# A nanobody against a Comamonadaceae tail assembly chaperone

The surface this nanobody covers on the Comamonadaceae tail assembly chaperone has two parts. Helices offer a largely nonpolar patch bordered by charges, and neighbouring strands offer exposed backbone and an arginine.

Target sequence: MAQKLKINAKPTFSAPVVLRLAADNGEVQDVPFTAIFRRVKGSEANAMQAQLEARQLKDSELLDKVLAGWEGLEAEDGTPFHFTPENRAAAREDWPTFEAAIVFAYFKHQDAAVVKN

Starting nanobody: DVQLVESGGGLVQPGGSLRLSCAASGFISSLGEMGWFRQAPGKEREFIGAIPLLSGFIYYAVSEKGRFTISRDNSKNTLYLQMNSLRPEDTAVYYCAAEPEFYGVMRPEDVDYWGQGTLVTVSS

This is the structural model for those sequences.
Amino acid sequence: MAQKLKINAKPTFSAPVVLRLAADNGEVQDVPFTAIFRRVKGSEANAMQAQLEARQLKDSELLDKVLAGWEGLEAEDGTPFHFTPENRAAAREDWPTFEAAIVFAYFKHQDAAVVKN
Amino acid sequence: DVQLVESGGGLVQPGGSLRLSCAASGFISSLGEMGWFRQAPGKEREFIGAIPLLSGFIYYAVSEKGRFTISRDNSKNTLYLQMNSLRPEDTAVYYCAAEPEFYGVMRPEDVDYWGQGTLVTVSS
Repeated sequence: MAQKLKINAKPTFSAPVVLRLAADNGEVQDVPFTAIFRRVKGSEANAMQAQLEARQLKDSELLDKVLAGWEGLEAEDGTPFHFTPENRAAAREDWPTFEAAIVFAYFKHQDAAVVKN
Repeated sequence: DVQLVESGGGLVQPGGSLRLSCAASGFISSLGEMGWFRQAPGKEREFIGAIPLLSGFIYYAVSEKGRFTISRDNSKNTLYLQMNSLRPEDTAVYYCAAEPEFYGVMRPEDVDYWGQGTLVTVSS
């Protein structure tokens, strides 16, 4: 029976996201924040990546499975832009690349063997 | 390394259409995003639109008015730009671009690979 590696691992991990958006003056601005993701087995992550590449899975569907939170986003009034289904849907509607950038960050911060098949 | 080769440019009359192609070769699996830019004489390179290769979501510059359509043939590693209702103002060198990362809107300073460019001239 295989042993298990002793680690202090949480069921989630944090990853930086850099979101580039075009401001009203035409200048592209970086909007950095932190995404919080659920850990899944490497075989499951590989399968989801293959499904995305084959257009058999949408970004939103992947994030439904793995996105557990975010930190560092602000609403217009300077208060936190809370992680809620309503705010996530609004951000997706207003900024078409919002969820794609989060998905990219998810796979970028995976083990290299898991991300590159 | 990655090589990008554009084709399909030429002279076209106002109101006409043109389809540009960008064939990608080399270590294509290292790319996160491909896109199109253009550069008119005396101007900076202007973003047209792009596709993150993992997600396949196509997006366009905010200023894009719906006359241009990006598509990709995964089996041939070819990116297309379909341009309709062309105007003299669309005269420019059109560039294919690629980078290993995806953060949203592409910036010229973040592009790792450029094609040689293909000239589109819209004139009667």

Residues are numbered sequentially along each chain, without an antibody numbering scheme. The binder's CDR2 loop lies against the helices, while CDR3 reaches from helical target residue Phe104 to the strand bearing target Arg20.

Each candidate is made from the working design, the best so far, and compared with it. All structures and outcomes are computed, and none has been confirmed by experiment.

## Val105Tyr and Arg107Lys

In CDR3, Val105 pairs its backbone with that of target Arg20 and touches target Leu21 and Val28. Binder Arg107 rests on target Arg20 and Val28 and forms a salt bridge with Asp30. Grafting Val105Tyr and Arg107Lys onto the starting nanobody improves its predicted grip, and both are kept.

The tyrosine still meets Arg20 and Val28 but gives up Leu21 and the backbone pairing. The lysine keeps the salt bridge and leaves Val28. These losses do not explain the gain, and this candidate cannot separate the mutations.

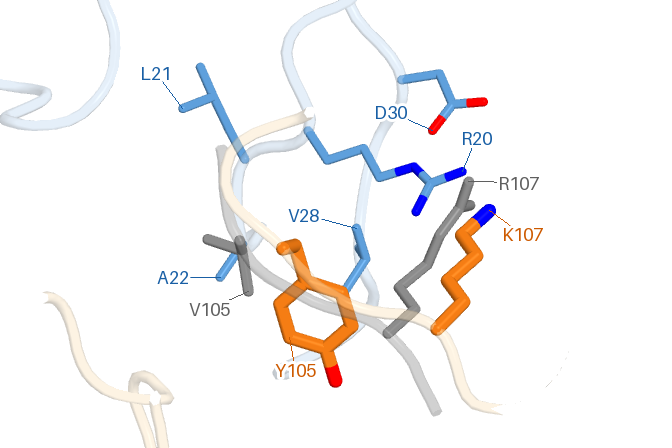
Val105Tyr and Arg107Lys near target Arg20, Val28 and Asp30, with old side chains gray, new ones orange and target residues blue. Dashes in these pictures mark polar contacts in a single prediction; a bond that most other predictions lack is treated as absent in the text.

## Ser55Tyr

Ser55 in CDR2 forms a hydrogen bond with target Asp59. Should the binder carry Ser55Tyr, its predicted affinity falls sharply, so serine stays. No reliable pose emerges, but a site suited to a small hydroxyl plausibly lacks room for a ring.

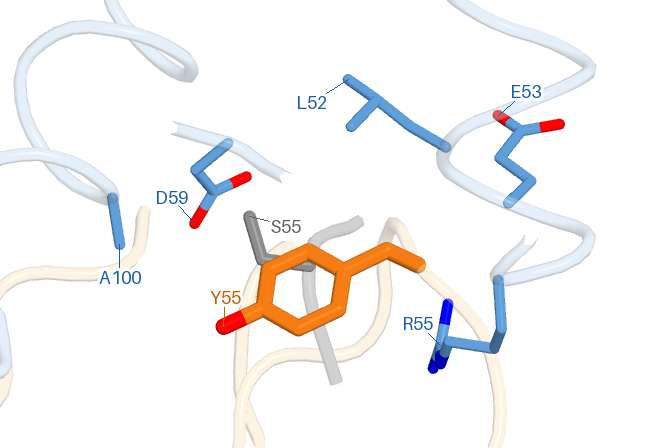
Ser55Tyr, overlaid on the earlier pose, near target Leu52, Arg55 and Asp59.

## Tyr103Arg

Tyr103 in CDR3 lies against target Val18 and Arg20 and pairs with the latter's backbone. Tyr103Arg makes essentially no difference to modelled complex formation and is not adopted.

Arginine preserves these contacts despite the like charge of Arg20, although binder Lys107 loses its salt bridge. The backbone bond may matter more here than the ring.

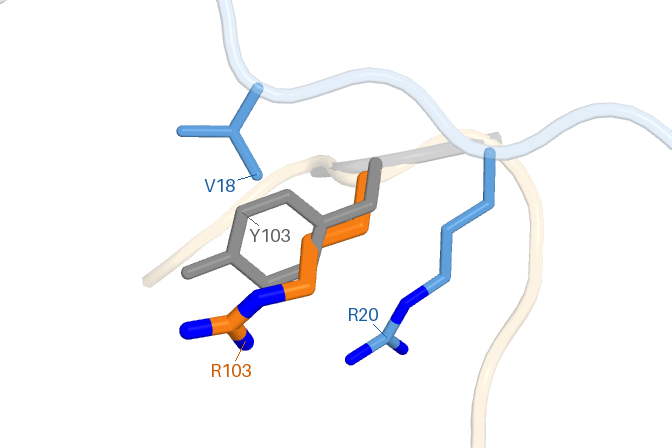
Tyr103Arg beside target Val18 and Arg20.

## Leu54Ser

Leu54 in CDR2 nestles among target Gln49, Leu52, Glu53 and Phe107. The expected effect of Leu54Ser is much weaker binding, and leucine is retained. The candidate cannot be placed with confidence; a short polar side chain probably leaves this helical patch unfilled.

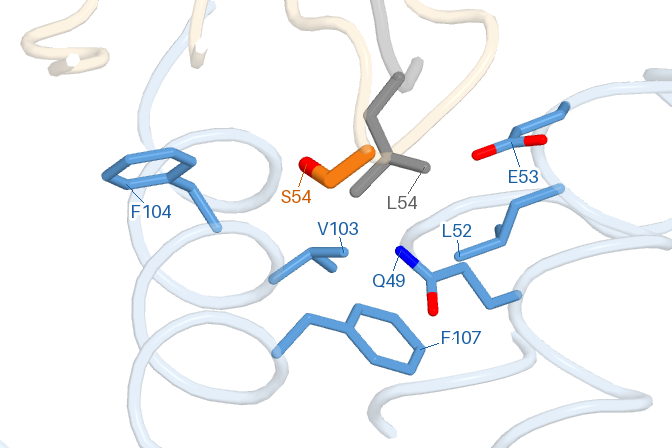
Leu54Ser among target Gln49, Leu52, Glu53 and Phe107.

## Pro100Lys

Pro100 in CDR3 only grazes target Phe104. Introducing Pro100Lys tightens the predicted grip, and the mutation joins the working design. Lysine's contact is just as marginal, so the reason is unclear, though releasing proline's backbone constraint might help the loop settle.

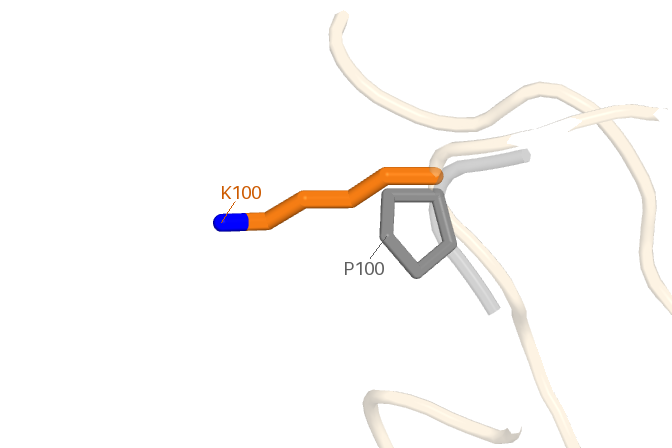
Pro100Lys, with no target residue near enough to draw.

## Gly56Glu

Gly56 in CDR2 brushes target Arg55. With Gly56Glu, affinity is predicted to fall, and glycine stays. The glutamate lies against Arg55 without forming a salt bridge, while binder Leu54 loses target Gln49. The added bulk may disturb the loop more than the opposite charge helps.

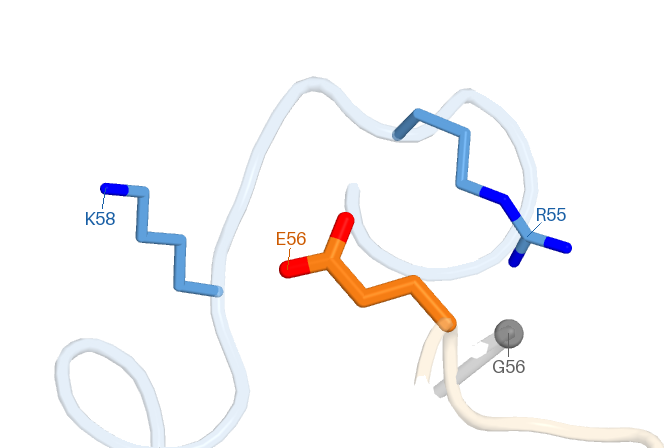
Gly56Glu near target Arg55 and Lys58.

## Leu54Ile and Tyr103Pro

Binder Leu54 now touches target Gln49, Glu53, Phe104 and Phe107, with a backbone hydrogen bond to Arg55. Binder Tyr103 still rests on target Val18 and Arg20. The computed consequence of Leu54Ile with Tyr103Pro is a large loss in complex formation, and both are discarded.

Proline retains the strand contacts, whereas isoleucine holds only the phenylalanines. Branching near the backbone may fit poorly at position 54, but strain from proline could also contribute.

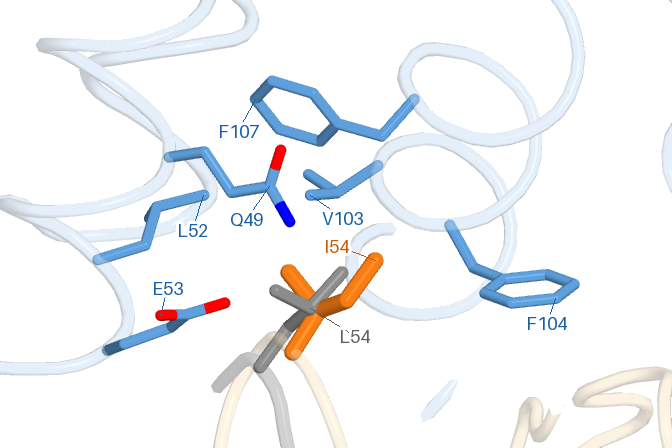
Leu54Ile among target Gln49, Glu53, Phe104 and Phe107.

## Gly104Leu

Gly104 in CDR3 makes faint contact with target Arg20 and Thr97. Gly104Leu is expected to weaken binding greatly and is dropped. Its pose is too uncertain to interpret, but the gap between strand and helix may require glycine's small size or flexibility.

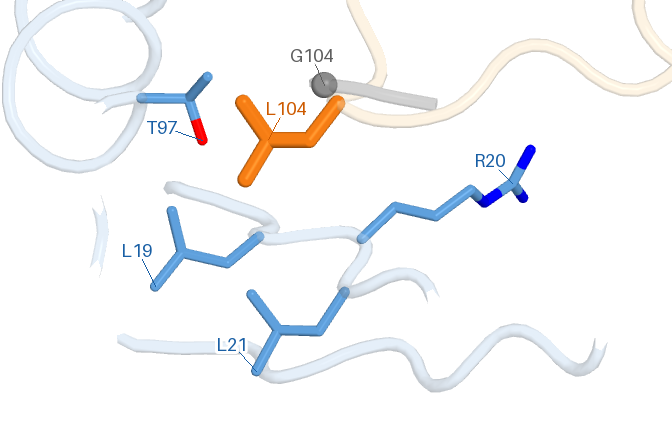
Gly104Leu near target Leu19, Arg20, Leu21 and Thr97.

## Tyr105Val and Lys107Arg

Binder Tyr105 covers target Arg20 and Val28, while binder Lys107 now leans only on Arg20. Grafting the reversions Tyr105Val and Lys107Arg onto the working design loosens its predicted grip, so neither is kept.

Valine retains the same partners, arginine regains target Val28 and the Asp30 salt bridge, and binder Glu101 recovers target Phe104. Apparently these additions do not make up for the broad tyrosine ring, though the mutations are again coupled.

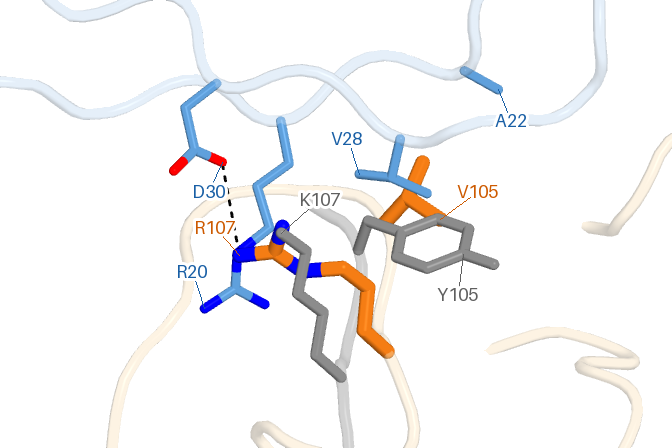
Tyr105Val and Lys107Arg beside target Arg20, Val28 and Asp30.

## Phe102Arg

Phe102 in CDR3 sits on a helical face formed by target Thr97, Ala100, Ala101 and Phe104. Should the binder carry Phe102Arg, its modelled affinity drops steeply, so phenylalanine remains.

The pose shifts, with arginine reaching target Trp95 and the backbone of Asp94, and binder Tyr103 losing its packing against the strand. The small alanines probably form a nonpolar platform that suits a ring far better than a charge.

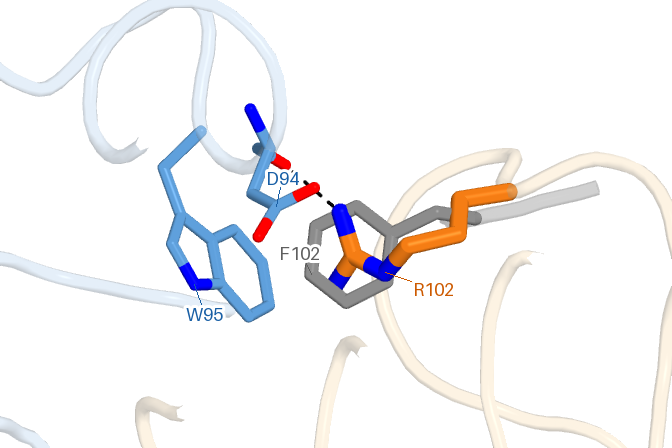
Phe102Arg near target Asp94 and Trp95, with the old binder overlaid on the new pose.

## Ser55Tyr in the Lys100 background

Binder Ser55 still bonds to target Asp59 when Ser55Tyr is tried with binder Lys100 present. The predicted consequence for complex formation is a large loss, and serine again stays.

Tyrosine abandons Asp59 for target Phe107, and binder Leu54 loses target Glu53. The ring seems both to sacrifice a polar anchor and to crowd its neighbour.

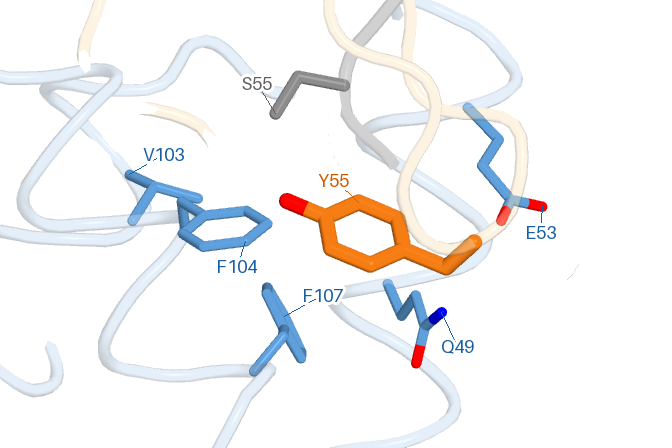
Ser55Tyr near target Glu53, Phe104 and Phe107, with the old binder overlaid on the new pose.

## Tyr105Val

Binder Tyr105, lying over target Arg20 and Val28, is now mutated alone. The expected effect of Tyr105Val is much weaker binding, so tyrosine is retained.

Valine keeps those partners and adds target Leu21, and binder Glu99 gains a salt bridge to Arg20, so the contacts do not explain the loss. Tyrosine may simply cover the strands better. This candidate isolates its value, and the milder loss of the double reversion suggests that arginine at binder position 107 partly compensates.

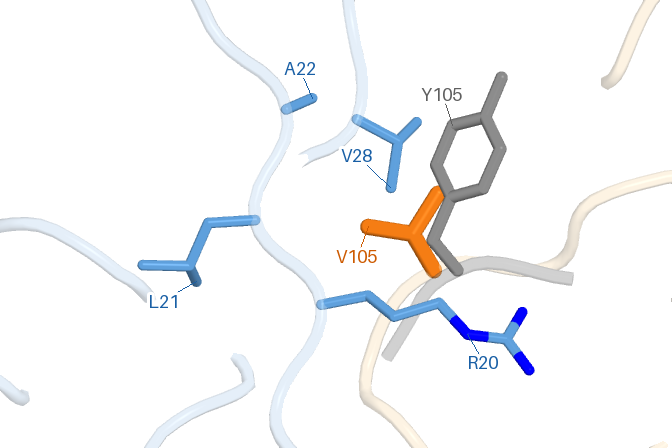
Tyr105Val beside target Arg20, Leu21, Ala22 and Val28.

## Phe57Leu

Phe57 in CDR2 touches target Pro96, Thr97 and Ala100. Introducing Phe57Leu leaves the predicted grip about unchanged, and the working design stands. Leucine keeps Pro96 and Thr97 but not Ala100, which suggests that the ring is dispensable.

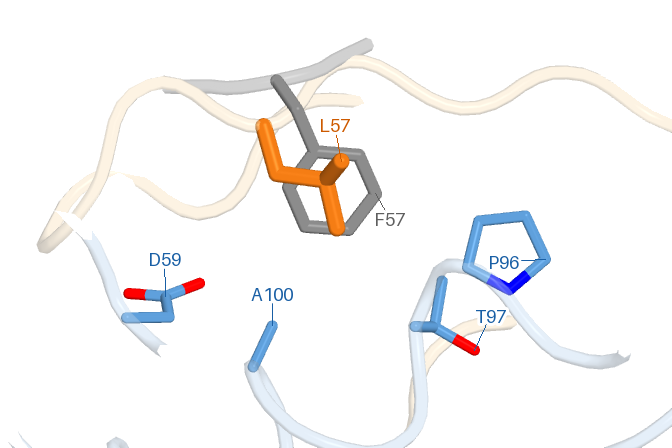
Phe57Leu near target Pro96, Thr97 and Ala100.

## Leu54Phe and Gly56Ser

Binder Leu54 spans target Gln49, Glu53, Phe104 and Phe107, and binder Gly56 skims target Arg55. With Leu54Phe and Gly56Ser together, computed affinity falls a long way, and neither is adopted.

Phenylalanine keeps only Gln49 and Phe104 and loses the backbone hydrogen bond to Arg55, against which the serine now rests. The ring may be too bulky, although losing glycine could share the blame.

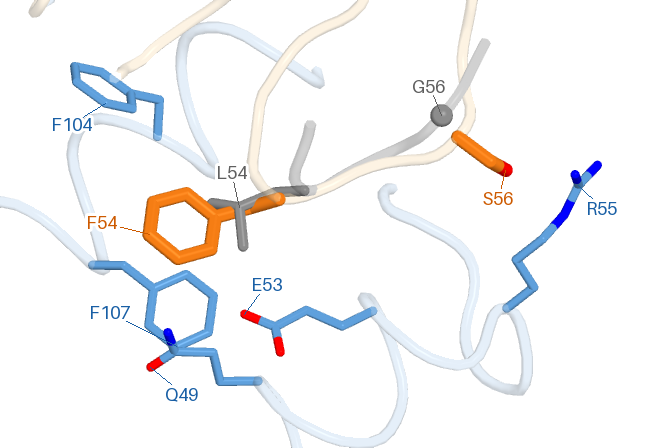
Leu54Phe and Gly56Ser among target Gln49, Arg55, Phe104 and Phe107.

## Leu53Trp

Leu53 in CDR2 scarcely reaches target Arg55. Leu53Trp brings a loss in modelled complex formation and is set aside. Tryptophan finds no consistent partner on the target, so any cause is probably indirect, perhaps a change in loop shape.

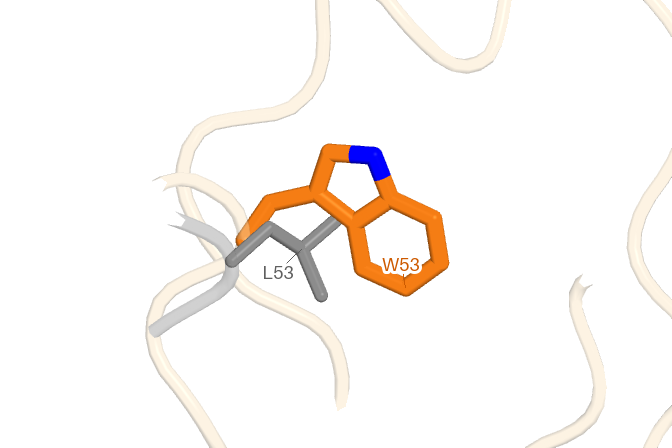
Leu53Trp, with no target residue near enough to draw.

## Phe57Val

Binder Phe57 still lies over target Pro96, Thr97 and Ala100. The expected effect of Phe57Val is stronger binding, and it enters the working design.

Valine touches only Pro96, and binder Leu54 loses target Gln49, so added contact cannot account for the gain. Since leucine makes no difference here, valine's shorter, beta-branched shape may be what suits the loop.

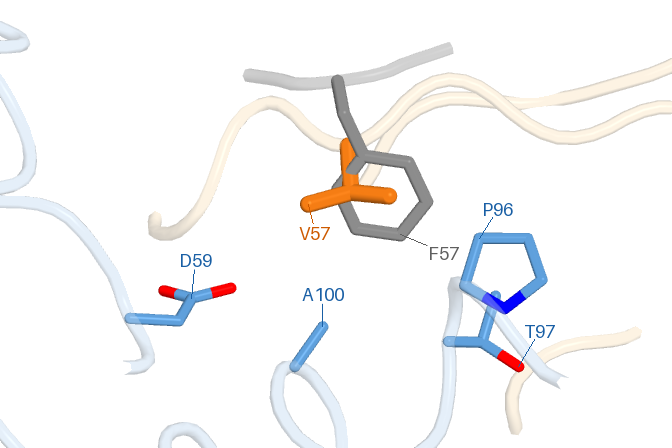
Phe57Val near target Asp59, Pro96, Thr97 and Ala100.

## Pro52Ser

Pro52 in CDR2 lightly brushes target Arg55 and Ala100. Grafting Pro52Ser onto the working design improves its predicted grip, and the mutation is kept. Serine merely grazes Arg55, leaving the gain unexplained by contacts. A freer backbone might seat binder Leu54 and Ser55 better.

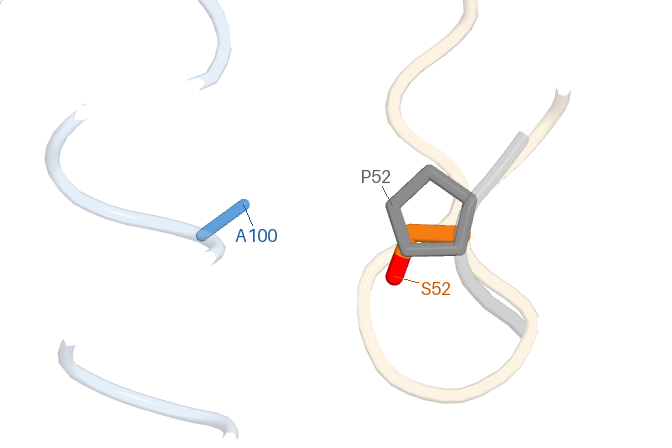
Pro52Ser near target Ala100.

## The resulting design

The best design carries Pro52Ser, Phe57Val, Pro100Lys, Val105Tyr and Arg107Lys. It is predicted to bind far better than the starting nanobody, and its interface is modelled with confidence.

Final sequence: DVQLVESGGGLVQPGGSLRLSCAASGFISSLGEMGWFRQAPGKEREFIGAISLLSGVIYYAVSEKGRFTISRDNSKNTLYLQMNSLRPEDTAVYYCAAEKEFYGYMKPEDVDYWGQGTLVTVSS

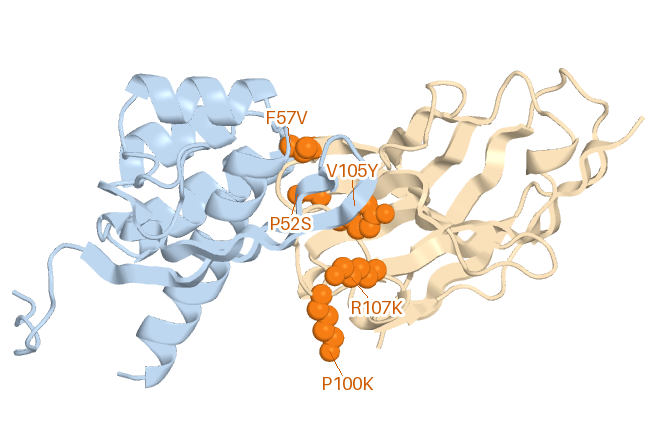
The whole final complex, with the target pale blue, the binder pale orange and the mutated side chains as orange spheres.

## What the predictions favor

On the helices, the predictions favor closely fitted side chains. Binder position 54 prefers leucine, which finally rests on target Leu52, Glu53 and Val103. Position 55 suits a small hydrogen-bond donor for target Asp59, and position 102 a nonpolar ring over target Ala100, Ala101 and Phe104.

On the strands, they favor tyrosine at binder position 105, across target Arg20 and Val28, and backbone pairing with Arg20 from position 103, where tyrosine and arginine serve about equally. Binder Lys107 has no demonstrated benefit of its own.

Around these anchors, the binder fares better with valine at 57, and with serine at 52 and lysine at 100 in place of prolines. The predictions argue against added bulk at binder positions 53 and 55, against replacing the glycines at 56 and 104, and against a small polar residue at 54 or a positive charge at 102.